# Shaping a nanobody against the formate dehydrogenase F4B subunit

Our target was the formate dehydrogenase F4B subunit from Rhodobacterales: MSLAAQNQEDRLLSLASDLVDRTPEPPSFLGAGIMAAAALDLAHDSRSFARKLEIAHALVLRECVTLAEDLGLIEIDDRQDRSQRLFFRLSDLGRSRVSACVTG

Our starting binder was this nanobody: EVQLVESGGGLVQPGGSLRLSCAASDYSIRFFDMGWYRQAPGKGREFVAAISYRGSTNYADSVKGRFTISRDNSKNTVYLQMNSLRAEDTAVYYCAAKDYSATEYDYWGQGTQVTVSS

Let's begin with the site, numbering each chain sequentially. Binder F31, in the CDR1 loop, lay against a largely helical, hydrophobic patch: target L13, F29, L30, G33, L53 and I55. Nearby, binder Y27 touched target L30 and L59, and binder R30 paired with target E9. From CDR2, Y53 hydrogen-bonded to target S17, and from CDR3, Y100 did so to target D21.

All the structures and binding effects here were computed, and none was measured. Each candidate was made from the best design so far, which we'll call the template.

## Candidate 1

Three CDR3 mutations, D99V, Y100S and A102G, made predicted binding stronger. D99 had hydrogen-bonded to the target F29 backbone, whereas valine settled against target L30, a suitably nonpolar partner. Serine 100 took over that backbone bond, giving up tyrosine's contacts with target S17, V20 and D21. Position 102 made no lasting contact.

The whole pose shifted too, so we can't credit any single mutation. This became the template.

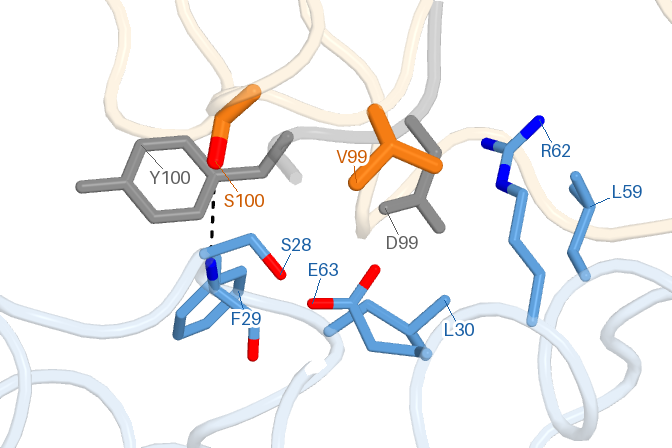
D99V and Y100S, with the old binder laid onto the new pose, old side chains gray, new ones orange, and target residues including F29 and L30 blue. Each close-up shows one of several predicted models, with close polar atoms joined by dashes; some don't hold up in repeat predictions, and the text doesn't count them.

## Candidate 2

With Y27L and R30H in CDR1, predicted binding was much weaker. Tyrosine had covered target E54, I55 and A56, and arginine had formed salt bridges with target E9 and E54. Both replacements only grazed the surface, suggesting that reach and charge mattered here.

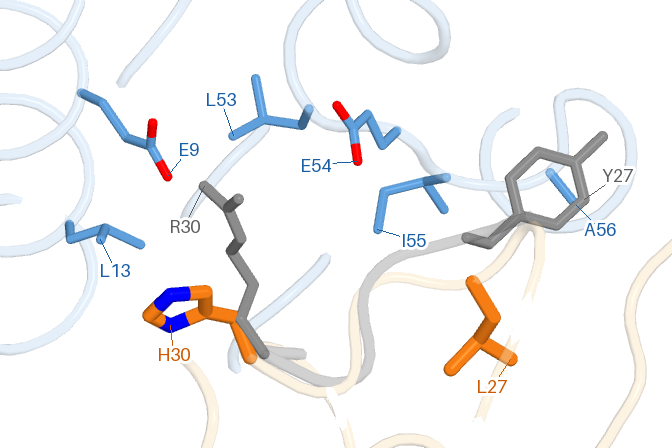
R30H and Y27L near target E9, L13, E54 and I55.

## Candidate 3

F32Y in CDR1, with S100K and S101Y in CDR3, was expected to reduce affinity sharply. F32 had rested on target L59, and the serines had sat against target F29 and S28. Larger side chains may have crowded the interface, but no reliable pose emerged to tell us.

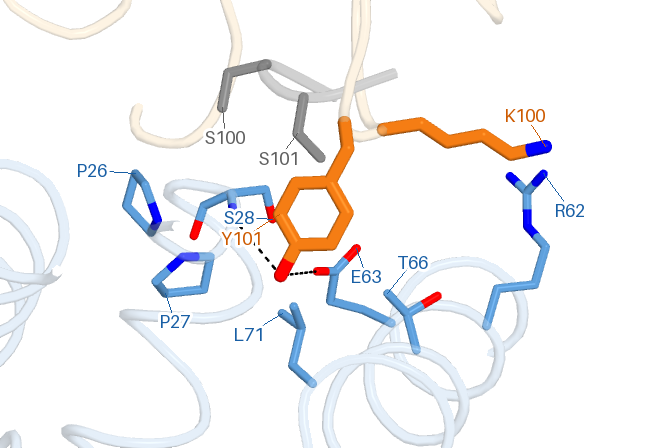
S101Y and S100K near target P27, S28, R62 and E63.

## Candidate 4

I29L in CDR1 and T103D in CDR3 were predicted to boost binding. Neither position held a steady target contact before or after. Elsewhere, binder Y27 lost touch with target E54, and binder Y107 with target L59, so the contacts don't explain the gain. Both mutations entered the template.

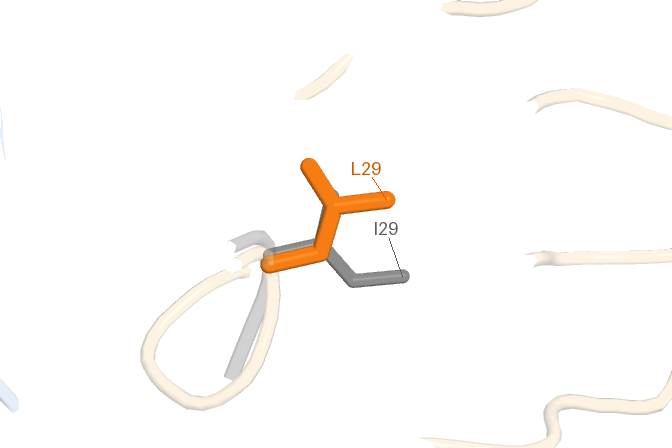
I29L, with no target residue close enough to be drawn.

## Candidate 5

Next came S28G, F31Q, F32Y and D106E, and predicted binding was far weaker. In the template, binder S28 shared a backbone hydrogen bond with target E54, and D106 in CDR3 paired with target R62. The candidate couldn't be placed with confidence. One plausible cost was offering polar glutamine to the hydrophobic patch that F31 had covered.

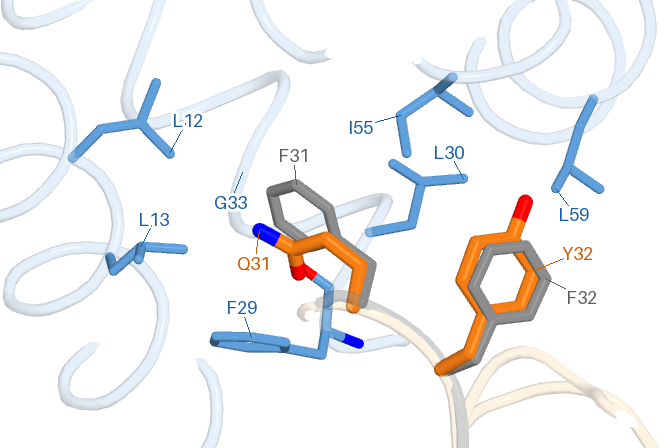
F31Q and F32Y, laid onto the template's pose, near target L13, F29, L30 and L59.

## Candidate 6

D33E in CDR1 and R54N in CDR2 left predicted binding essentially unchanged. Asparagine lost arginine's hydrogen bonds to target S17 and its salt bridge with target D21, while position 33 stayed out of steady contact. Binder V99 also left target L59.

New packing, of binder Y53 on target V20 and binder Y107 on target L59, may have compensated. The template stayed as it was.

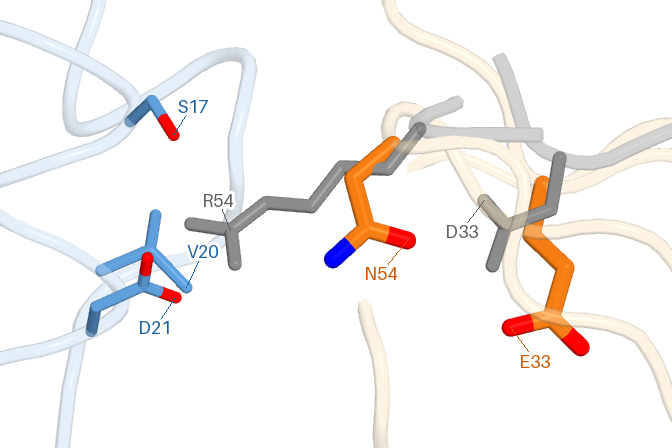
R54N and D33E with target S17, V20 and D21.

## Candidate 7

Four CDR1 mutations, Y27L, S28A, F31Y and F32Y, were predicted to diminish binding greatly. The original residues had engaged the target's E54–A56 loop and the hydrophobic surface beside it. Burying a tyrosine hydroxyl without a partner can be costly, though with no trustworthy pose that remains a guess.

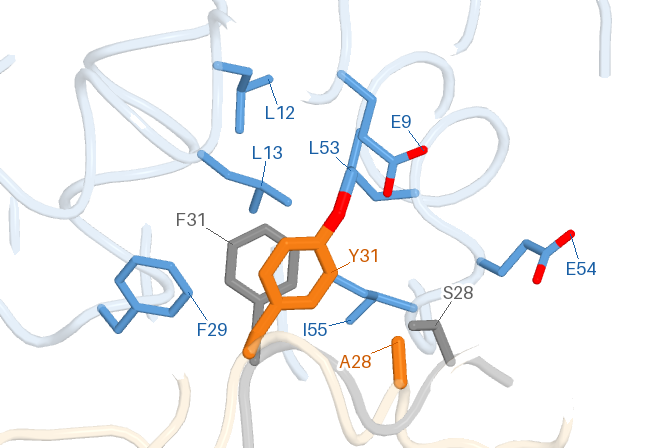
F31Y and S28A near target L13, F29, E54 and I55.

## Candidate 8

Predicted binding was also much weaker with Y27M, F31V and Y53D. These removed aromatic rings that had lain against the target, with both F31 and Y53 touching target F29. The new pose was uncertain, but losing so much nonpolar surface was a likely cause.

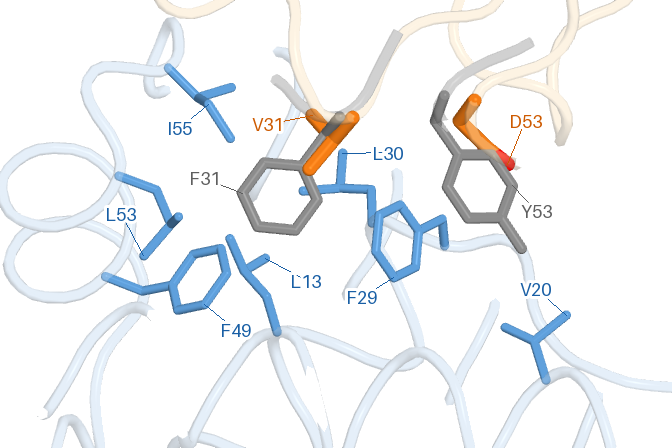
F31V and Y53D near target L13, V20, F29 and L30.

## Candidate 9

R54S and S56K in CDR2, with V99S and D106N in CDR3, were expected to reduce affinity substantially. Position 99 lost its packing against target L30 and L59, and neutral N106 lost the salt bridge to target R62. Position 54 released target S17 and D21, while 56 remained unengaged. Since candidate 6 had tolerated losing R54, the CDR3 losses looked more suspect.

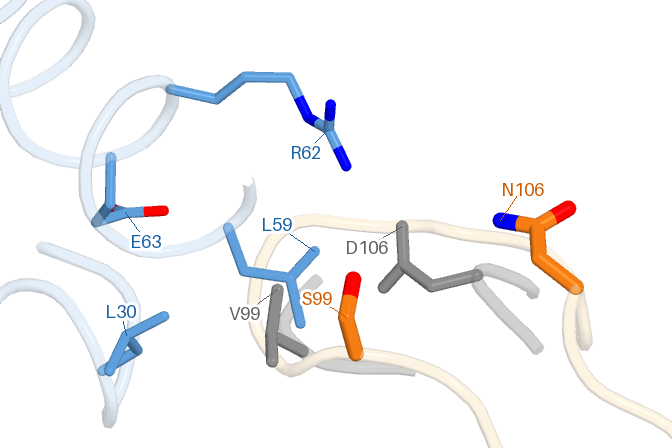
V99S and D106N near target L30, L59, R62 and E63.

## Candidate 10

Y27Q, R30V, D106S and Y107N together gave far weaker predicted binding. The CDR1 replacements kept their packing partners, and binder F31 even gained target F49. In CDR3, however, the salt bridge to target R62 disappeared again, along with Y107's light touch on target A56 and L59. That pointed toward D106 without isolating it.

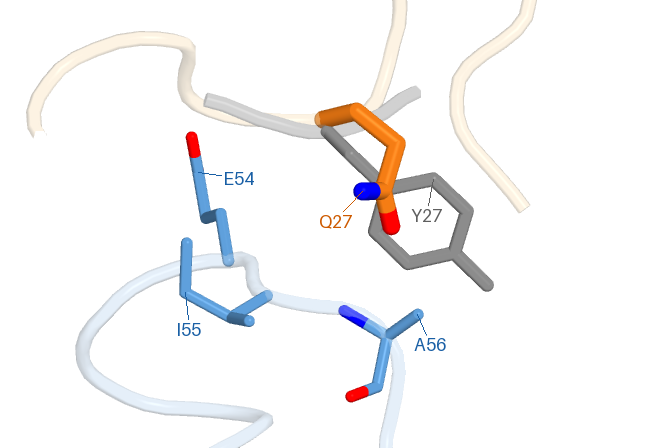
Y27Q beside target E54, I55 and A56.

## Candidate 11

R30W, F32W and V99H were predicted to diminish binding severely. The old side chains had all leaned on target leucines: R30 on L13, F32 on L59, and V99 on L30 and L59. Bulkier rings may not have fitted, but there was no dependable pose to inspect.

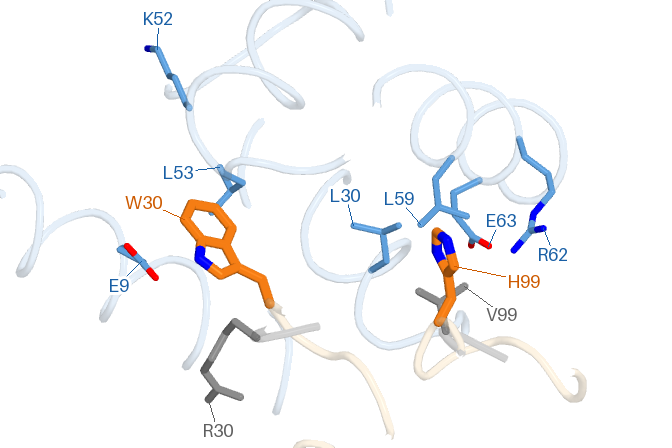
R30W and V99H, laid onto the template's pose, near target E9, L30, L53 and L59.

## Candidate 12

D33E and R54N returned alongside K98R and V99I in CDR3, a combination expected to enhance affinity. Isoleucine kept valine's hydrophobic contact with target L30 but not with L59, and position 98 had no stable target partner either way. As in candidate 6, R54's polar contacts vanished, while binder Y53 gained target V20 and binder Y107 gained target L59.

Because that earlier pair had been neutral, K98R, V99I or both probably made the difference, though the contacts don't show how. All four mutations were carried forward.

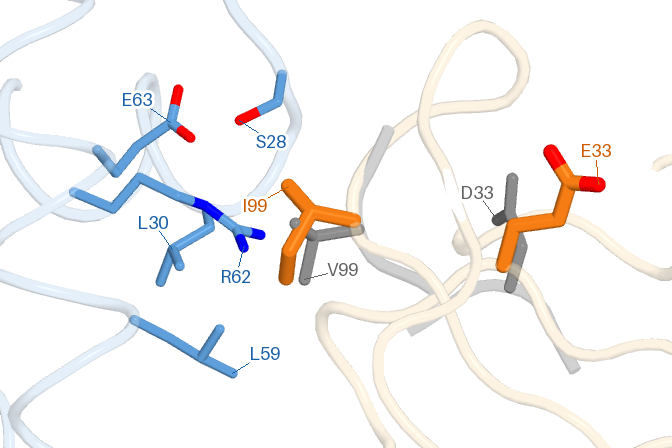
V99I and D33E with target S28, L30, L59, R62 and E63.

## Candidate 13

With Y27W and F32L in CDR1, predicted binding was weaker. Leucine still reached target L59, but tryptophan merely brushed target E54 where tyrosine had rested on I55 and A56. Binder I99 picked up target L59 and E63, apparently too little to offset a poorer CDR1 fit.

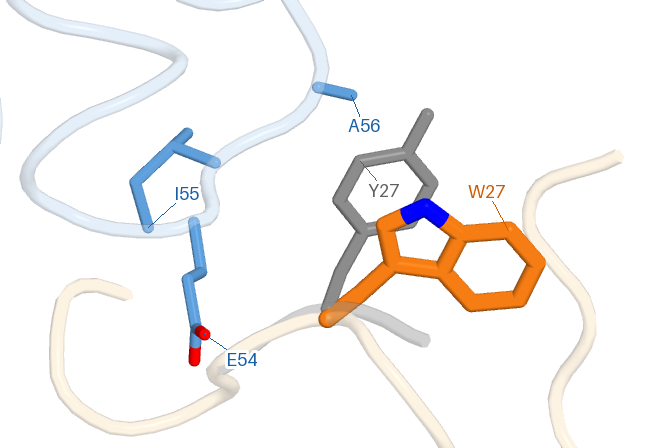
Y27W beside target E54, I55 and A56.

## Candidate 14

N54R, I99E and D106G were expected to reduce affinity greatly. Arginine regained target S17 and D21, and E99 took over the salt bridge to target R62 from position 106. Yet position 99 no longer touched target L30, and binder Y53 left target V20. The added polar contacts seemed a poor exchange for that packing.

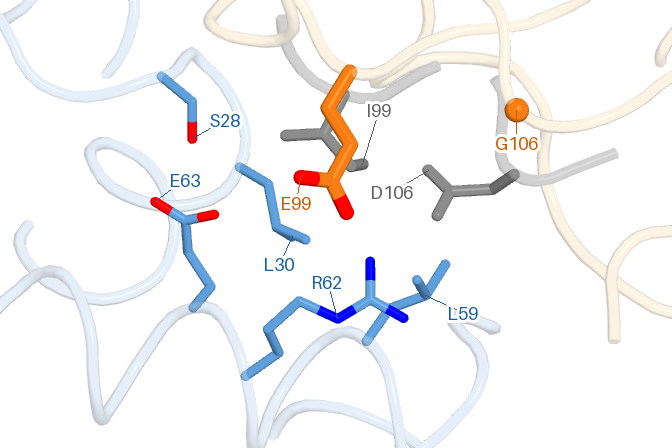
I99E and D106G near target L30, L59, R62 and E63.

## Candidate 15

Y27L, F31L, D106W and Y107G made predicted binding much weaker. They removed CDR1 rings from around target I55, along with CDR3's partners for target R62 and L59. No convincing pose was found, perhaps because both loops were disturbed at once.

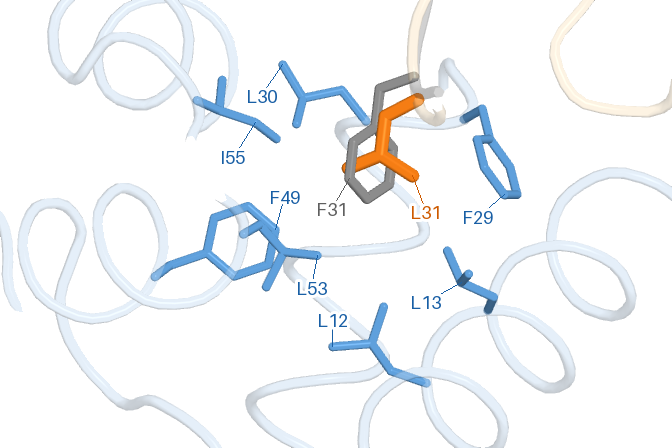
F31L among target L13, F29, L30, L53 and I55.

## Candidate 16

S28T and F31L, both in CDR1, were predicted to diminish binding steeply. Branched threonine might have strained the backbone bond to target E54, and leucine offered the hydrophobic patch less surface than phenylalanine. The pose was too uncertain to check either idea.

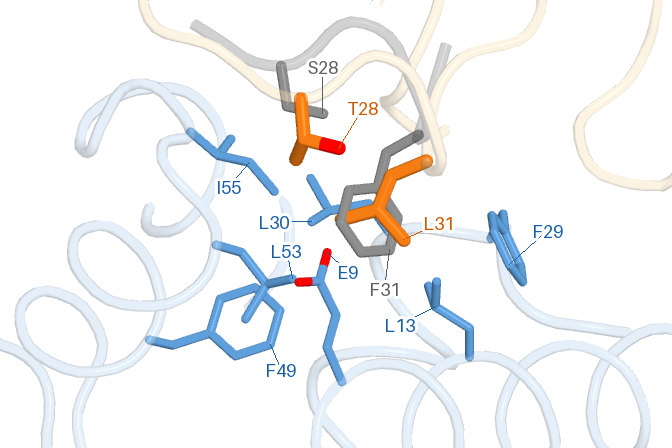
F31L and S28T near target L13, F29, L53 and I55.

## Candidate 17

With F31L, F32Y and Y53L, predicted binding was far weaker, and this time we could see the contacts. Leucine 31 kept target L53 and I55 but traded L13, F29 and L30 for G33 and F49. Tyrosine 32 only skimmed the surface. Binder L53 kept target F29 but lost V20 and, lacking a hydroxyl, the hydrogen bond to D21.

Although binder R30 gained contacts, CDR3 let go of target R62 and L59, suggesting that the disruption spread beyond the mutated loops.

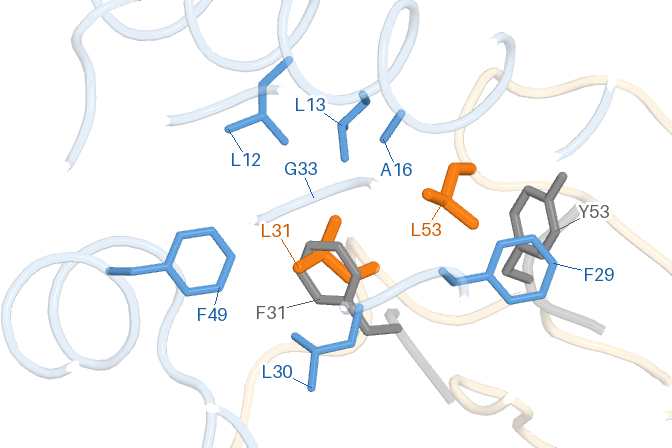
F31L and Y53L near target L13, F29, G33 and F49.

## Candidate 18

S28N, F31A, Y53D and D106N were expected to reduce affinity by a wide margin. Without a credible pose, we can only reason from the template. Alanine would leave the hydrophobic patch largely uncovered, aspartate 53 could repel target D21, and asparagine 106 offered no charge to target R62.

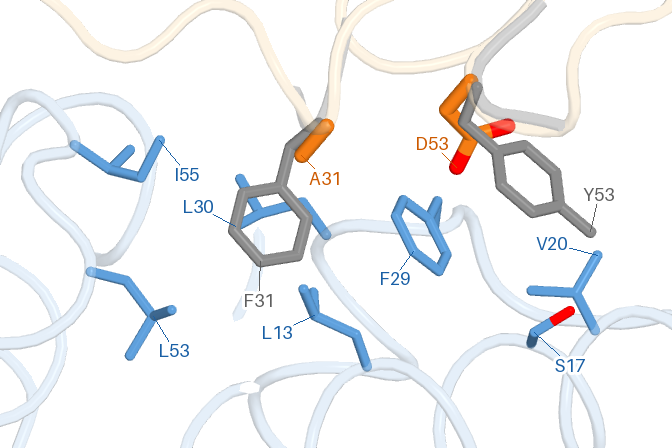
F31A and Y53D, laid onto the template's pose, near target L13, V20, F29 and L30.

## Candidate 19

R30L, I99E and D106N gave much weaker predicted binding. Leucine 30 kept target L13 but lost the salt bridge to target E9. Glutamate 99 left target L30 for L59 and again replaced position 106 as the partner of target R62. Binder Y107 lost target L59, and new hydrogen bonds from binder S100 to the target backbone apparently couldn't compensate.

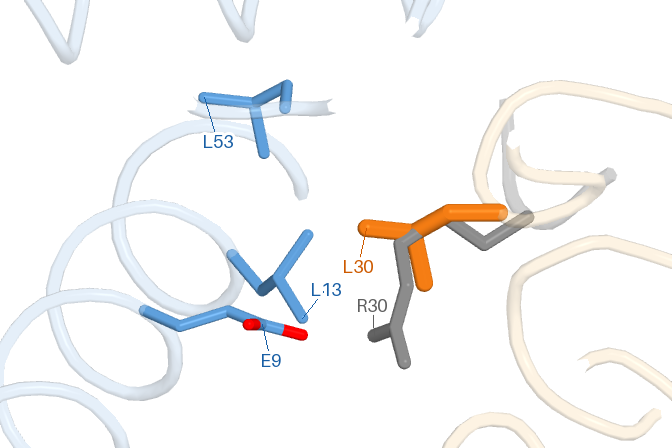
R30L beside target E9, L13 and L53.

## What this target wants from a binder

The best design was candidate 12, with far stronger predicted binding than the start. It carried I29L, D33E, R54N, K98R, D99I, Y100S, A102G and T103D.

Here is its sequence: EVQLVESGGGLVQPGGSLRLSCAASDYSLRFFEMGWYRQAPGKGREFVAAISYNGSTNYADSVKGRFTISRDNSKNTVYLQMNSLRAEDTAVYYCAARISSGDEYDYWGQGTQVTVSS

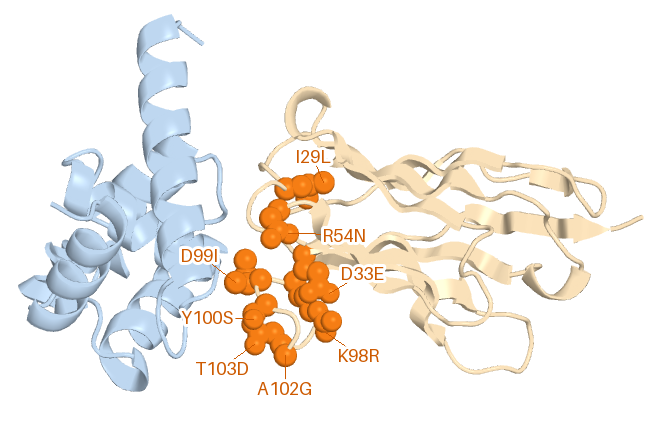
The whole final complex, with the target pale blue, the binder pale orange, and side chains that differ from the start as orange spheres.

So what should you take away? The predictions favored an aromatic core, with binder F31 spanning target L13, F29, L30, L53 and I55. Around it, binder Y27 covered target I55 and A56, binder F32 and Y107 met target L59, and binder Y53 lay on target V20 and F29 while hydrogen-bonding to D21.

They also favored a branched hydrophobic residue at binder position 99, facing target L30, and complementary charges: binder R30 for target E9, and binder D106 for target R62. Binder S28 added a backbone hydrogen bond to target E54, whereas arginine at binder position 54 was dispensable.

Because mutations always came in groups, these individual preferences are inferences. With that caution, the predictions argued against replacing F31, swapping the surrounding aromatics, making position 99 polar or charged, and removing the charge at 106.